# Side-chain swaps in a nanobody designed against *Roseibacillus* acylphosphatase

The target was an acylphosphatase from *Roseibacillus*, a member of a family of small enzymes that hydrolyse acyl phosphates. The site comprised a stretch of short helical and loop segments, together with the β-strand that follows it. The binder was a 126-residue nanobody, numbered here sequentially rather than by an antibody scheme.

Target sequence: MIARQTIFEGRVQGVGFRYSCKELAKGYDLTGSVENLPDGTVRLILQGEAHEIDEYLQDLSEESALAHHIKGSLTTPVEVDENRIGFLILK

Starting nanobody: QVQLQESGGGLVQAGGSLRLSCAASGNISSIRSTGWYRQAPGKERELVASIGRSGSTYYADSVKGRFTISRDNAKNTVYLQMNSLKPEDTAVYYCAAVVLTDSNPDTGLIRFTEYWGQGTQVTVSS

Here is the predicted structure of the unmutated complex.
């Protein structure tokens, strides 16, 4: 079990990005959260097996509703939160 | 690099149909999603429909139920079937592909670029 943060850059706020992230998460054994940041980016936290996180991020980049909005992303490791339950949309 | 060539535009009466084609060549394995944008004079370019590598599709609300996007992997071609056309569908239609251009596992940085076709005019007369 690991945790990773991905920061998405592009026209990612106000386009249903966070909702699409939560809908996609239903197909994976992952916990985490997604939120809009004040600088116009979106923060995604995913926690689970590395291969599940990698597959999620690949599918997200290929998700037709979102792919044309993403200019780039930066994924970095973060600490696992063992109390995390489900996938939450934060503010 | 990816190159996109559109075809299928033209003049059609309201209620008619057209099928646009977008043929891709070059590094097509790097394409994550292909979509159709349109731009009417004096308006911003808008995403109309797209199809992802997984087969997932998106449609703008203004075209749902009338337009269908599809892909023929053997021909590396994405199609937009446009039915029940209305005068407000008049625009230049552009094919665009989202391509992974940079992936750095040491920093975690990923970059995408859109490659564009030259556009094809669709004109719907009343």
């Amino acid at each position: 079990m690991i945790a990773r943060q991905t920061i998405f850059e592009g026209r990612v706020q106000g386009v249903g990005f966070r909702y699409s992230c939560k809908e996609l998460a239903k197909g994976y054994d992952l916990t985490g959260s997604v939120e809009n940041l004040p600088d116009g980016t979106v923060r995604l936290i995913l926690q689970g097996e590395a291969h599940e996180i990698d597959e999620y991020l690949q599918d997200l980049s290929e998700e037709s509703a979102l792919a044309h909005h993403i200019k780039g992303s930066l994924t970095t490791p973060v600490e696992v939160d063992e109390n995390r339950i489900g996938f939450l949309i934060l503010k | 690099q990816v190159q996109l060539q559109e075809s299928g535009g033209g003049l059609v009466q309201a209620g008619g149909s057209l099928r646009l084609s977008c043929a891709a060549s070059g590094n097509i394995s790097s394409i994550r999603s292909t979509g159709w944008y349109r731009q009417a004079p004096g308006k911003e370019r808008e995403l109309v429909a797209s199809i992802g590598r997984s087969g997932s599709t998106y449609y703008a609300d203004s075209v749902k139920g009338r337009f269908t996007i599809s892909r023929d992997n053997a021909k590396n071609t994405v199609y937009l079937q446009m039915n029940s056309l209305k005068p407000e569908d008049t625009a230049v239609y552009y094919c665009a592909a989202v391509v992974l251009t940079d992936s750095n596992p040491d920093t975690g940085l990923i970059r995408f670029t859109e490659y564009w076709g030259q556009g094809t005019q669709v004109t719907v007369s009343s």

In the starting model, the nanobody's CDR1 and CDR2 loops met target Glu62, CDR2 followed target Ser64 and Ala65, and several binder residues surrounded target His68. CDR3 paired with the target strand through backbone hydrogen bonds to Lys71, Ser73 and Thr75. Each design made one swap in the parent sequence, meaning the best binder found up to that point. All structures and effects on binding described here were computed, and none was measured in a laboratory.

## 1. Thr57Ser

Binder Thr57, in CDR2, hydrogen-bonded through its backbone to target Ser64. The Thr57Ser variant was predicted to be a weaker binder than the parent sequence and was set aside. It could not be placed reliably on the target. Threonine's β-branch favors an extended backbone, so its methyl group may have helped hold this segment in position.

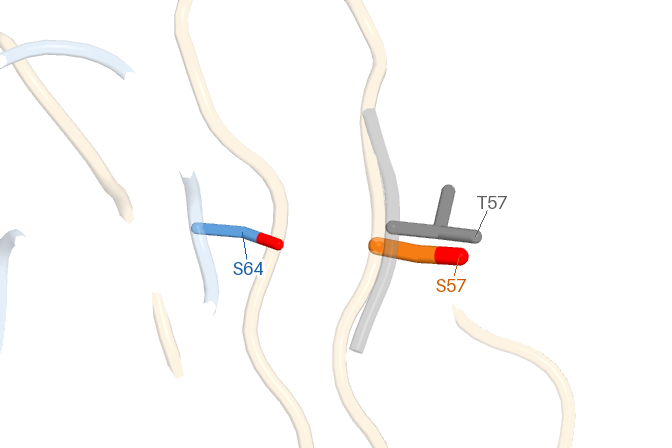
Thr57Ser is shown beside target Ser64, with the old side chain gray, the new one orange and target residues blue. Each close-up shows one of several predicted models, with close polar atoms joined by dashes; a bond that most other predictions lack is treated as absent in the text.

## 2. Gly52Asn

Binder Gly52, in CDR2, only grazed target Glu62 and Ser64. In silico, the affinity of Gly52Asn declined, and the swap was dropped. No dependable binding arrangement emerged, suggesting that a side chain here crowded the target loop or strained CDR2.

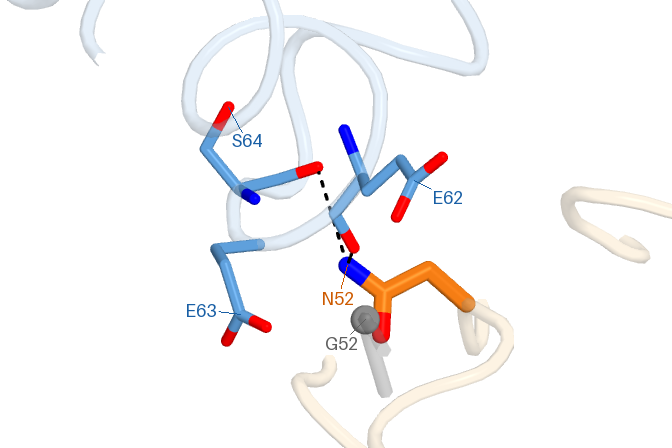
Gly52Asn is shown with target Glu62, Glu63 and Ser64.

## 3. Ile110Gln

Binder Ile110, in CDR3, shared a backbone hydrogen bond with target Ser73. Edited by Ile110Gln, the nanobody was expected to bind far more strongly, and this design became the parent sequence. The backbone bond persisted, while binder Arg32 lost its salt bridge to target Glu62. These contacts did not explain the gain, although a flexible polar side chain may have suited the position better than a branched hydrophobic one.

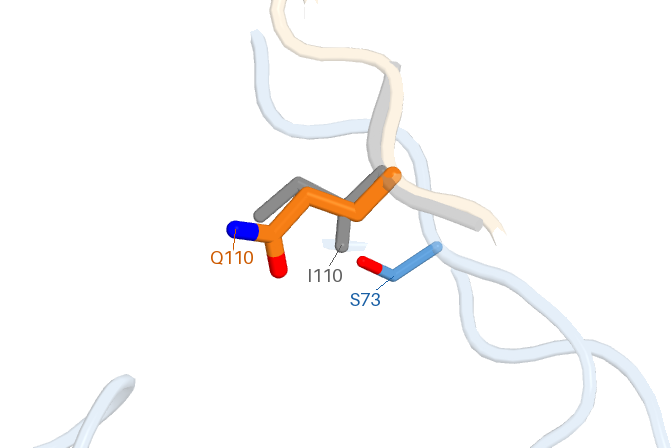
Ile110Gln is shown with target Ser73.

## 4. Gly52Asp

This design placed a carboxylate at binder Gly52, which lay lightly against target Glu62 and Ser64. For Gly52Asp, predicted affinity fell sharply, and glycine was retained. The aspartate merely brushed target Glu62, Glu63 and Ser64. Binder Arg32 regained its salt bridge, but Arg53 stopped packing on Glu62 and Ser56 lost a hydrogen bond to the Ser64 backbone. Since neutral asparagine had also fared poorly, charge repulsion probably compounded a problem of space or backbone shape.

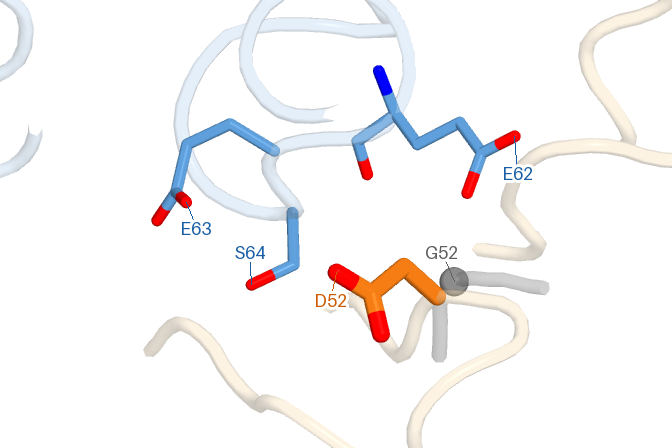
Gly52Asp is shown with target Glu62, Glu63 and Ser64.

## 5. Arg53His

Binder Arg53, in CDR2, packed against target Glu62 and formed a salt bridge with it. With Arg53His in place, the modelled nanobody bound about as well as before, and the parent sequence stood. Histidine kept the packing without the salt bridge, implying that covering Glu62 mattered more here than pairing with its charge.

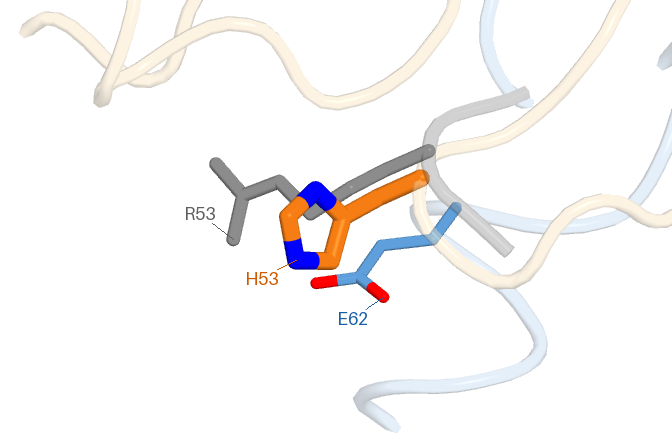
Arg53His is shown with target Glu62.

## 6. Ser33His

Binder Ser33, in CDR1, hydrogen-bonded to target His68 and rested against it. Computed affinity decreased following Ser33His, which was not kept. The histidine still bonded to His68, reached the backbone of target Glu63 and Ser64, and packed against all three and Ala67. Other contacts shifted: binder Arg32 and Arg53 gained interactions with Glu62 and Tyr37 with His68, but Arg32 released target Ser61, Leu47 left His68 and Ser50 lost its bond to Ser64. The ring seemingly made its contacts by displacing a better-fitting arrangement.

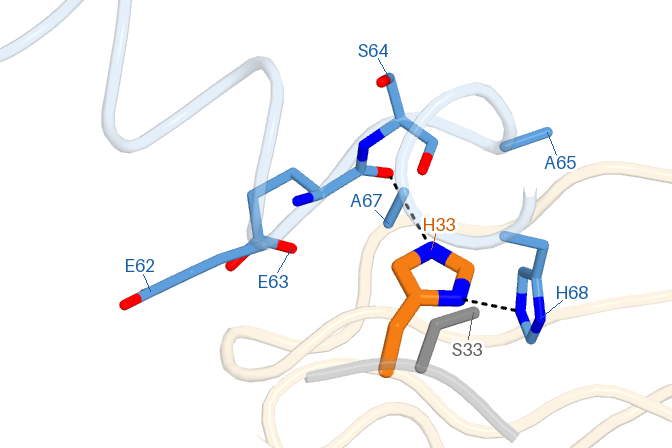
Ser33His is shown with the target stretch from Glu62 to His68.

## 7. Arg32Lys

In the parent sequence, binder Arg32 of CDR1 hydrogen-bonded to target Ser61 and packed on Glu62. The Arg32Lys variant was a stronger predicted binder and became the new parent sequence. Lysine gave up the Ser61 bond but kept the packing and formed a salt bridge with Glu62. Its compact charged tip may have met that carboxylate more easily than arginine's broad guanidinium group.

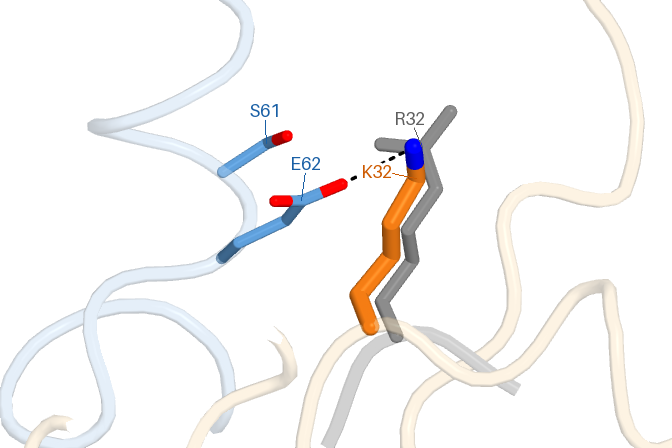
Arg32Lys is shown with target Ser61 and Glu62.

## 8. Gly108Ala

Binder Gly108, in CDR3, was joined backbone to backbone with target Thr75. In silico, affinity declined steeply for Gly108Ala, and the swap was discarded. The resulting complex was too uncertain to interpret. That a single methyl group cost so much suggested a backbone conformation readily available only to glycine.

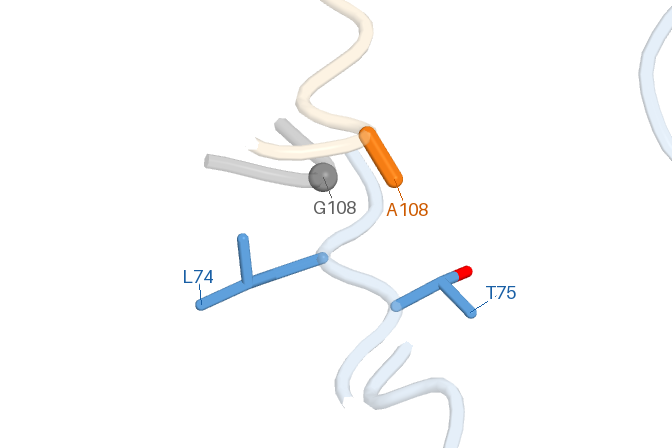
Gly108Ala is shown with target Leu74 and Thr75.

## 9. Gln110Thr

Binder Gln110 maintained the backbone pairing of CDR3 with target Ser73. Given Gln110Thr, the nanobody was expected to bind less strongly, so glutamine stayed. The pairing survived and binder Ser54 gained a bond to the target Glu62 backbone, but binder Arg111 lost its salt bridge to target Glu9. Polarity alone was apparently insufficient. Threonine and isoleucine are both β-branched, so glutamine's longer, unbranched stem may have been its advantage.

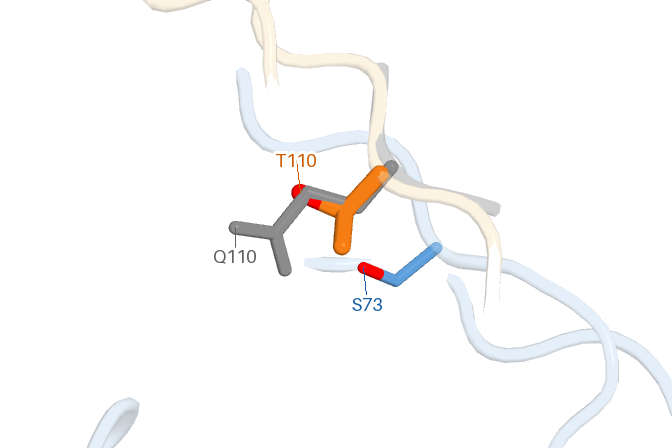
Gln110Thr is shown with target Ser73.

## 10. Tyr58Phe

Binder Tyr58, in CDR2, lay against target Ser64 and Ala65 and bonded to Ser64 through its backbone. For Tyr58Phe, predicted affinity stayed roughly level, and the parent sequence was unchanged. Phenylalanine reproduced these contacts, indicating that the ring and backbone probably did the work without the hydroxyl.

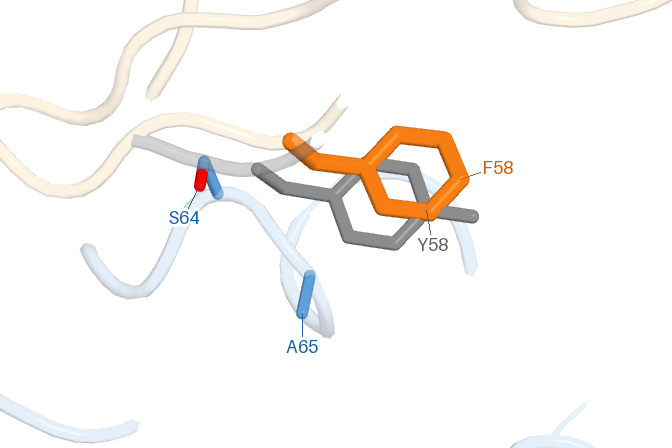
Tyr58Phe is shown with target Ser64 and Ala65.

## 11. Gly35Pro

Binder Gly35, at the end of CDR1, made only glancing contact with target His68. With Gly35Pro in place, modelled binding was far worse, and the swap was rejected. Proline made no persistent target contact. Binder Ser33 lost its hold on His68 and Leu109 left target Leu74, although Ser54 and Ser56 found bonds to target Glu62 and Glu63. The added ring probably disturbed the surface that received His68.

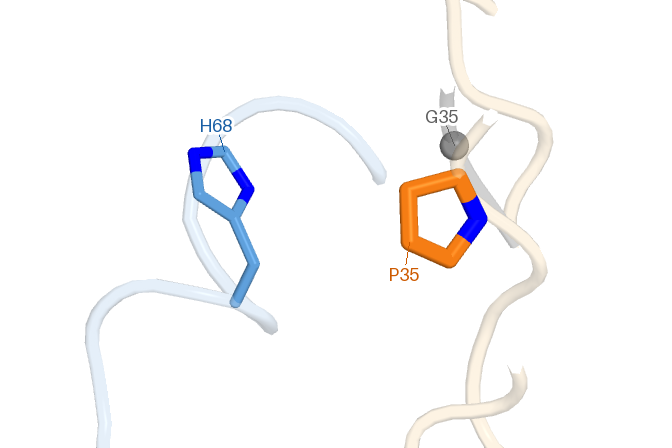
Gly35Pro is shown with target His68.

## 12. Gly108Leu

This design introduced a large hydrophobic group at binder Gly108, the backbone partner of target Thr75. Computed affinity decreased greatly following Gly108Leu, so glycine remained. Leucine preserved the hydrogen bond and added packing on Thr75, so the contacts did not account for the loss. Taken with alanine, the result suggested that a side chain here strained CDR3.

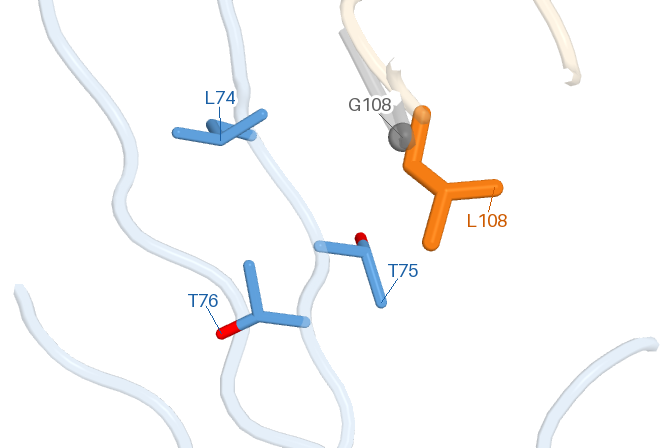
Gly108Leu is shown with target Leu74, Thr75 and Thr76.

## 13. Arg53Ser

Here serine replaced binder Arg53, which packed and paired its charge with target Glu62. The Arg53Ser variant was a weaker predicted binder than the parent sequence and was not adopted. Serine hydrogen-bonded to Glu62, and binder Ser56 gained a bond to that residue's backbone, but the packing disappeared. Because histidine had been tolerated, the likelier cause was lost bulk rather than lost charge.

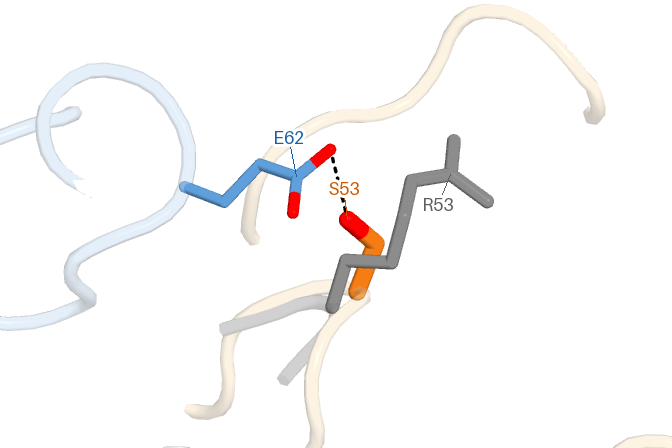
Arg53Ser is shown with target Glu62.

## 14. Ser33Tyr

This design put a phenol ring at binder Ser33, whose small side chain touched and hydrogen-bonded to target His68. In silico, affinity declined markedly for Ser33Tyr, and serine was kept. The model settled on no trustworthy complex. Tyrosine is larger than histidine and fared worse, consistent with limited room beside His68.

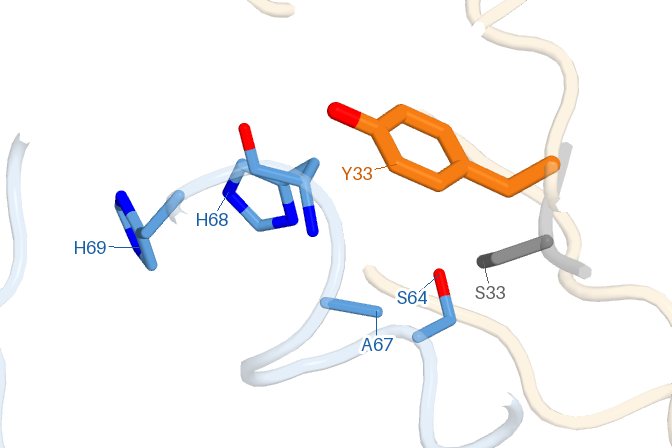
Ser33Tyr is shown with target Ser64, Ala67, His68 and His69.

## 15. Gly35Asn

Binder Gly35, just within reach of target His68, was next exchanged for a polar amide. Edited by Gly35Asn, the nanobody was expected to bind much less strongly, and the swap was abandoned. Asparagine itself scarcely met His68. Binder Ser33 again lost that residue and Ser50 lost its bond to target Ser64, while Ser54 and Ser56 gained bonds to target Glu62 and Glu63. The resemblance to proline suggested that added volume shifted the binder away from its fit around His68.

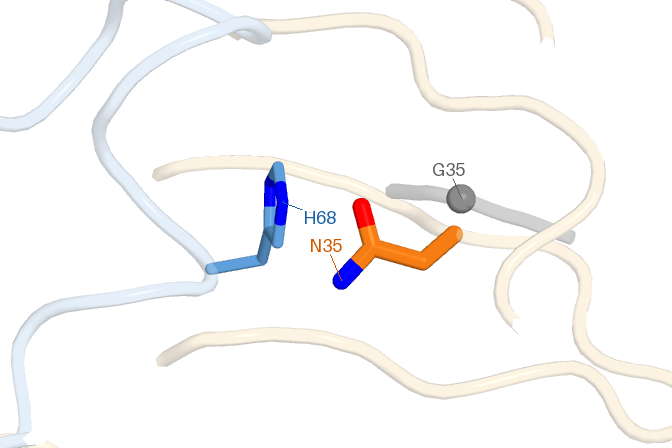
Gly35Asn is shown with target His68.

## 16. Ser54Asn

Binder Ser54, in CDR2, only skimmed target Glu62. For Ser54Asn, predicted affinity rose, and this design became the parent sequence. Asparagine packed on Glu62 and hydrogen-bonded to target Asp59 and Glu63. Binder Arg53 gained a backbone bond with Glu62, while Arg111 lost its salt bridge to target Glu9. The longer, neutral amide probably succeeded by donating hydrogen bonds to acidic residues beyond serine's reach.

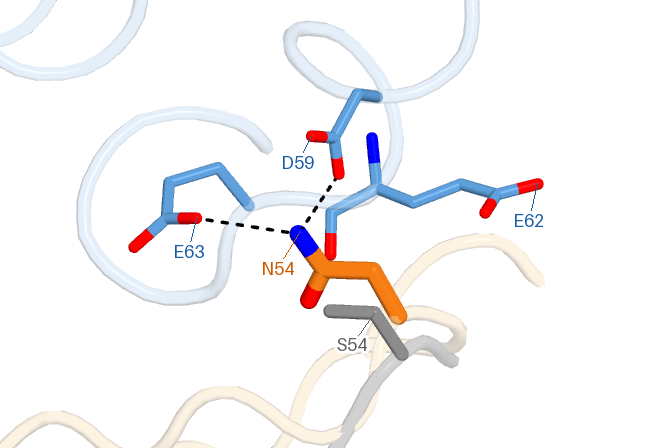
Ser54Asn is shown with target Asp59, Glu62 and Glu63.

## 17. Gly52Tyr

This design tested an aromatic ring at binder Gly52, still in faint contact with target Glu62 and Ser64. With Gly52Tyr in place, modelled binding was much worse, and the swap was dropped. No credible placement on the target was obtained. Amide, acid and ring had all lowered predicted affinity, suggesting that the position had little room for any of them.

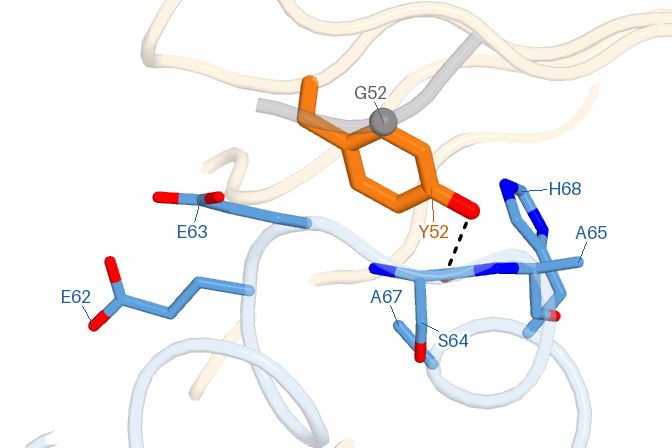
Gly52Tyr is shown with the target stretch from Glu62 to His68.

## 18. Gly35Arg

Binder Gly35, bordering target His68, was replaced by a long, positively charged residue. Computed affinity decreased severely following Gly35Arg, and glycine stayed. The binding geometry was left unresolved. As with proline and asparagine, the simplest inference was that the side chain occupied space needed to seat His68.

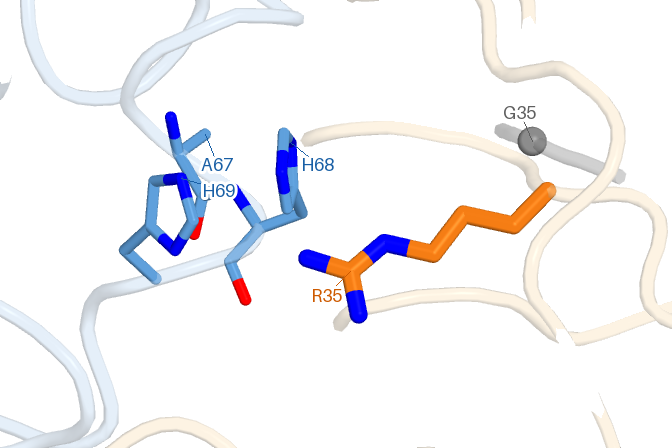
Gly35Arg is shown with target Ala67, His68 and His69.

## 19. Arg53His

This swap was revisited with Lys32 and Asn54 present, when binder Arg53 packed on target Glu62 and shared a backbone hydrogen bond with it. The Arg53His variant was predicted to bind much like the parent sequence, which was retained. Histidine lost the backbone bond but preserved the packing, again pointing to side-chain bulk as the useful feature.

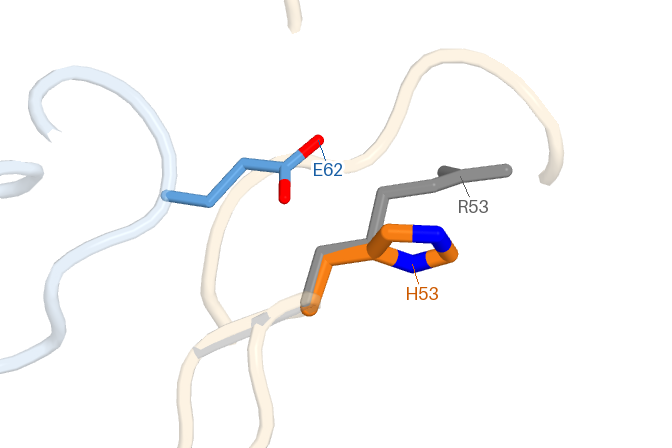
Arg53His is shown with target Glu62.

## The resulting nanobody

The best design was that of section 16, which carried Arg32Lys + Ser54Asn + Ile110Gln. It was predicted to bind far better than the starting nanobody, with a confidently modelled interface.

Final sequence: QVQLQESGGGLVQAGGSLRLSCAASGNISSIKSTGWYRQAPGKERELVASIGRNGSTYYADSVKGRFTISRDNAKNTVYLQMNSLKPEDTAVYYCAAVVLTDSNPDTGLQRFTEYWGQGTQVTVSS

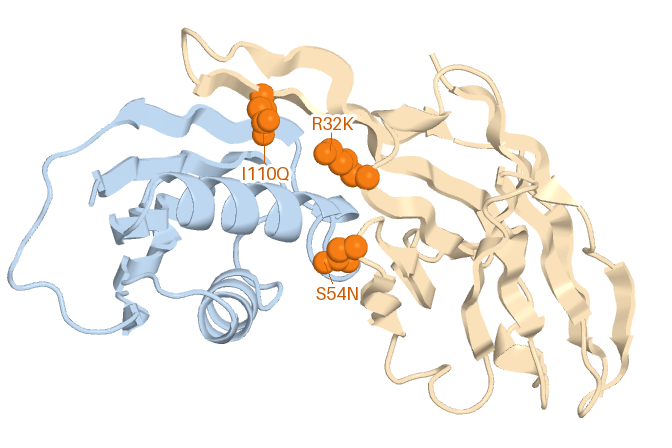
The whole final complex is shown with the target pale blue, the binder pale orange and the side chains that differ from the start as orange spheres.

## What the target asked of a binder

At the target's acidic patch of Asp59, Glu62 and Glu63, the predictions favored lysine at binder position 32 for charge pairing, asparagine at 54 for hydrogen bonding, and arginine or histidine at 53 for packing. Along target Ser64 and Ala65, binder residues 50 and 56 to 58 supplied hydrogen bonds, with threonine preferred to serine at 57 and either tyrosine or phenylalanine accepted at 58. Target His68 was best accommodated by a small Ser33, alongside binder Leu47, Val98 and Glu114.

On the target strand, the favored designs kept backbone pairing through binder Gly108, Gln110 and Phe112, with Leu109 packing on target Leu74 and Phe112 on target Ser61, Ile70 and Lys71. Glutamine was preferred to either β-branched residue at 110. The predictions argued against rings at binder position 33, against shrinking 53 to serine and, most consistently, against replacing Gly35, Gly52 or Gly108, where every side chain tried lowered computed affinity even when it added contacts.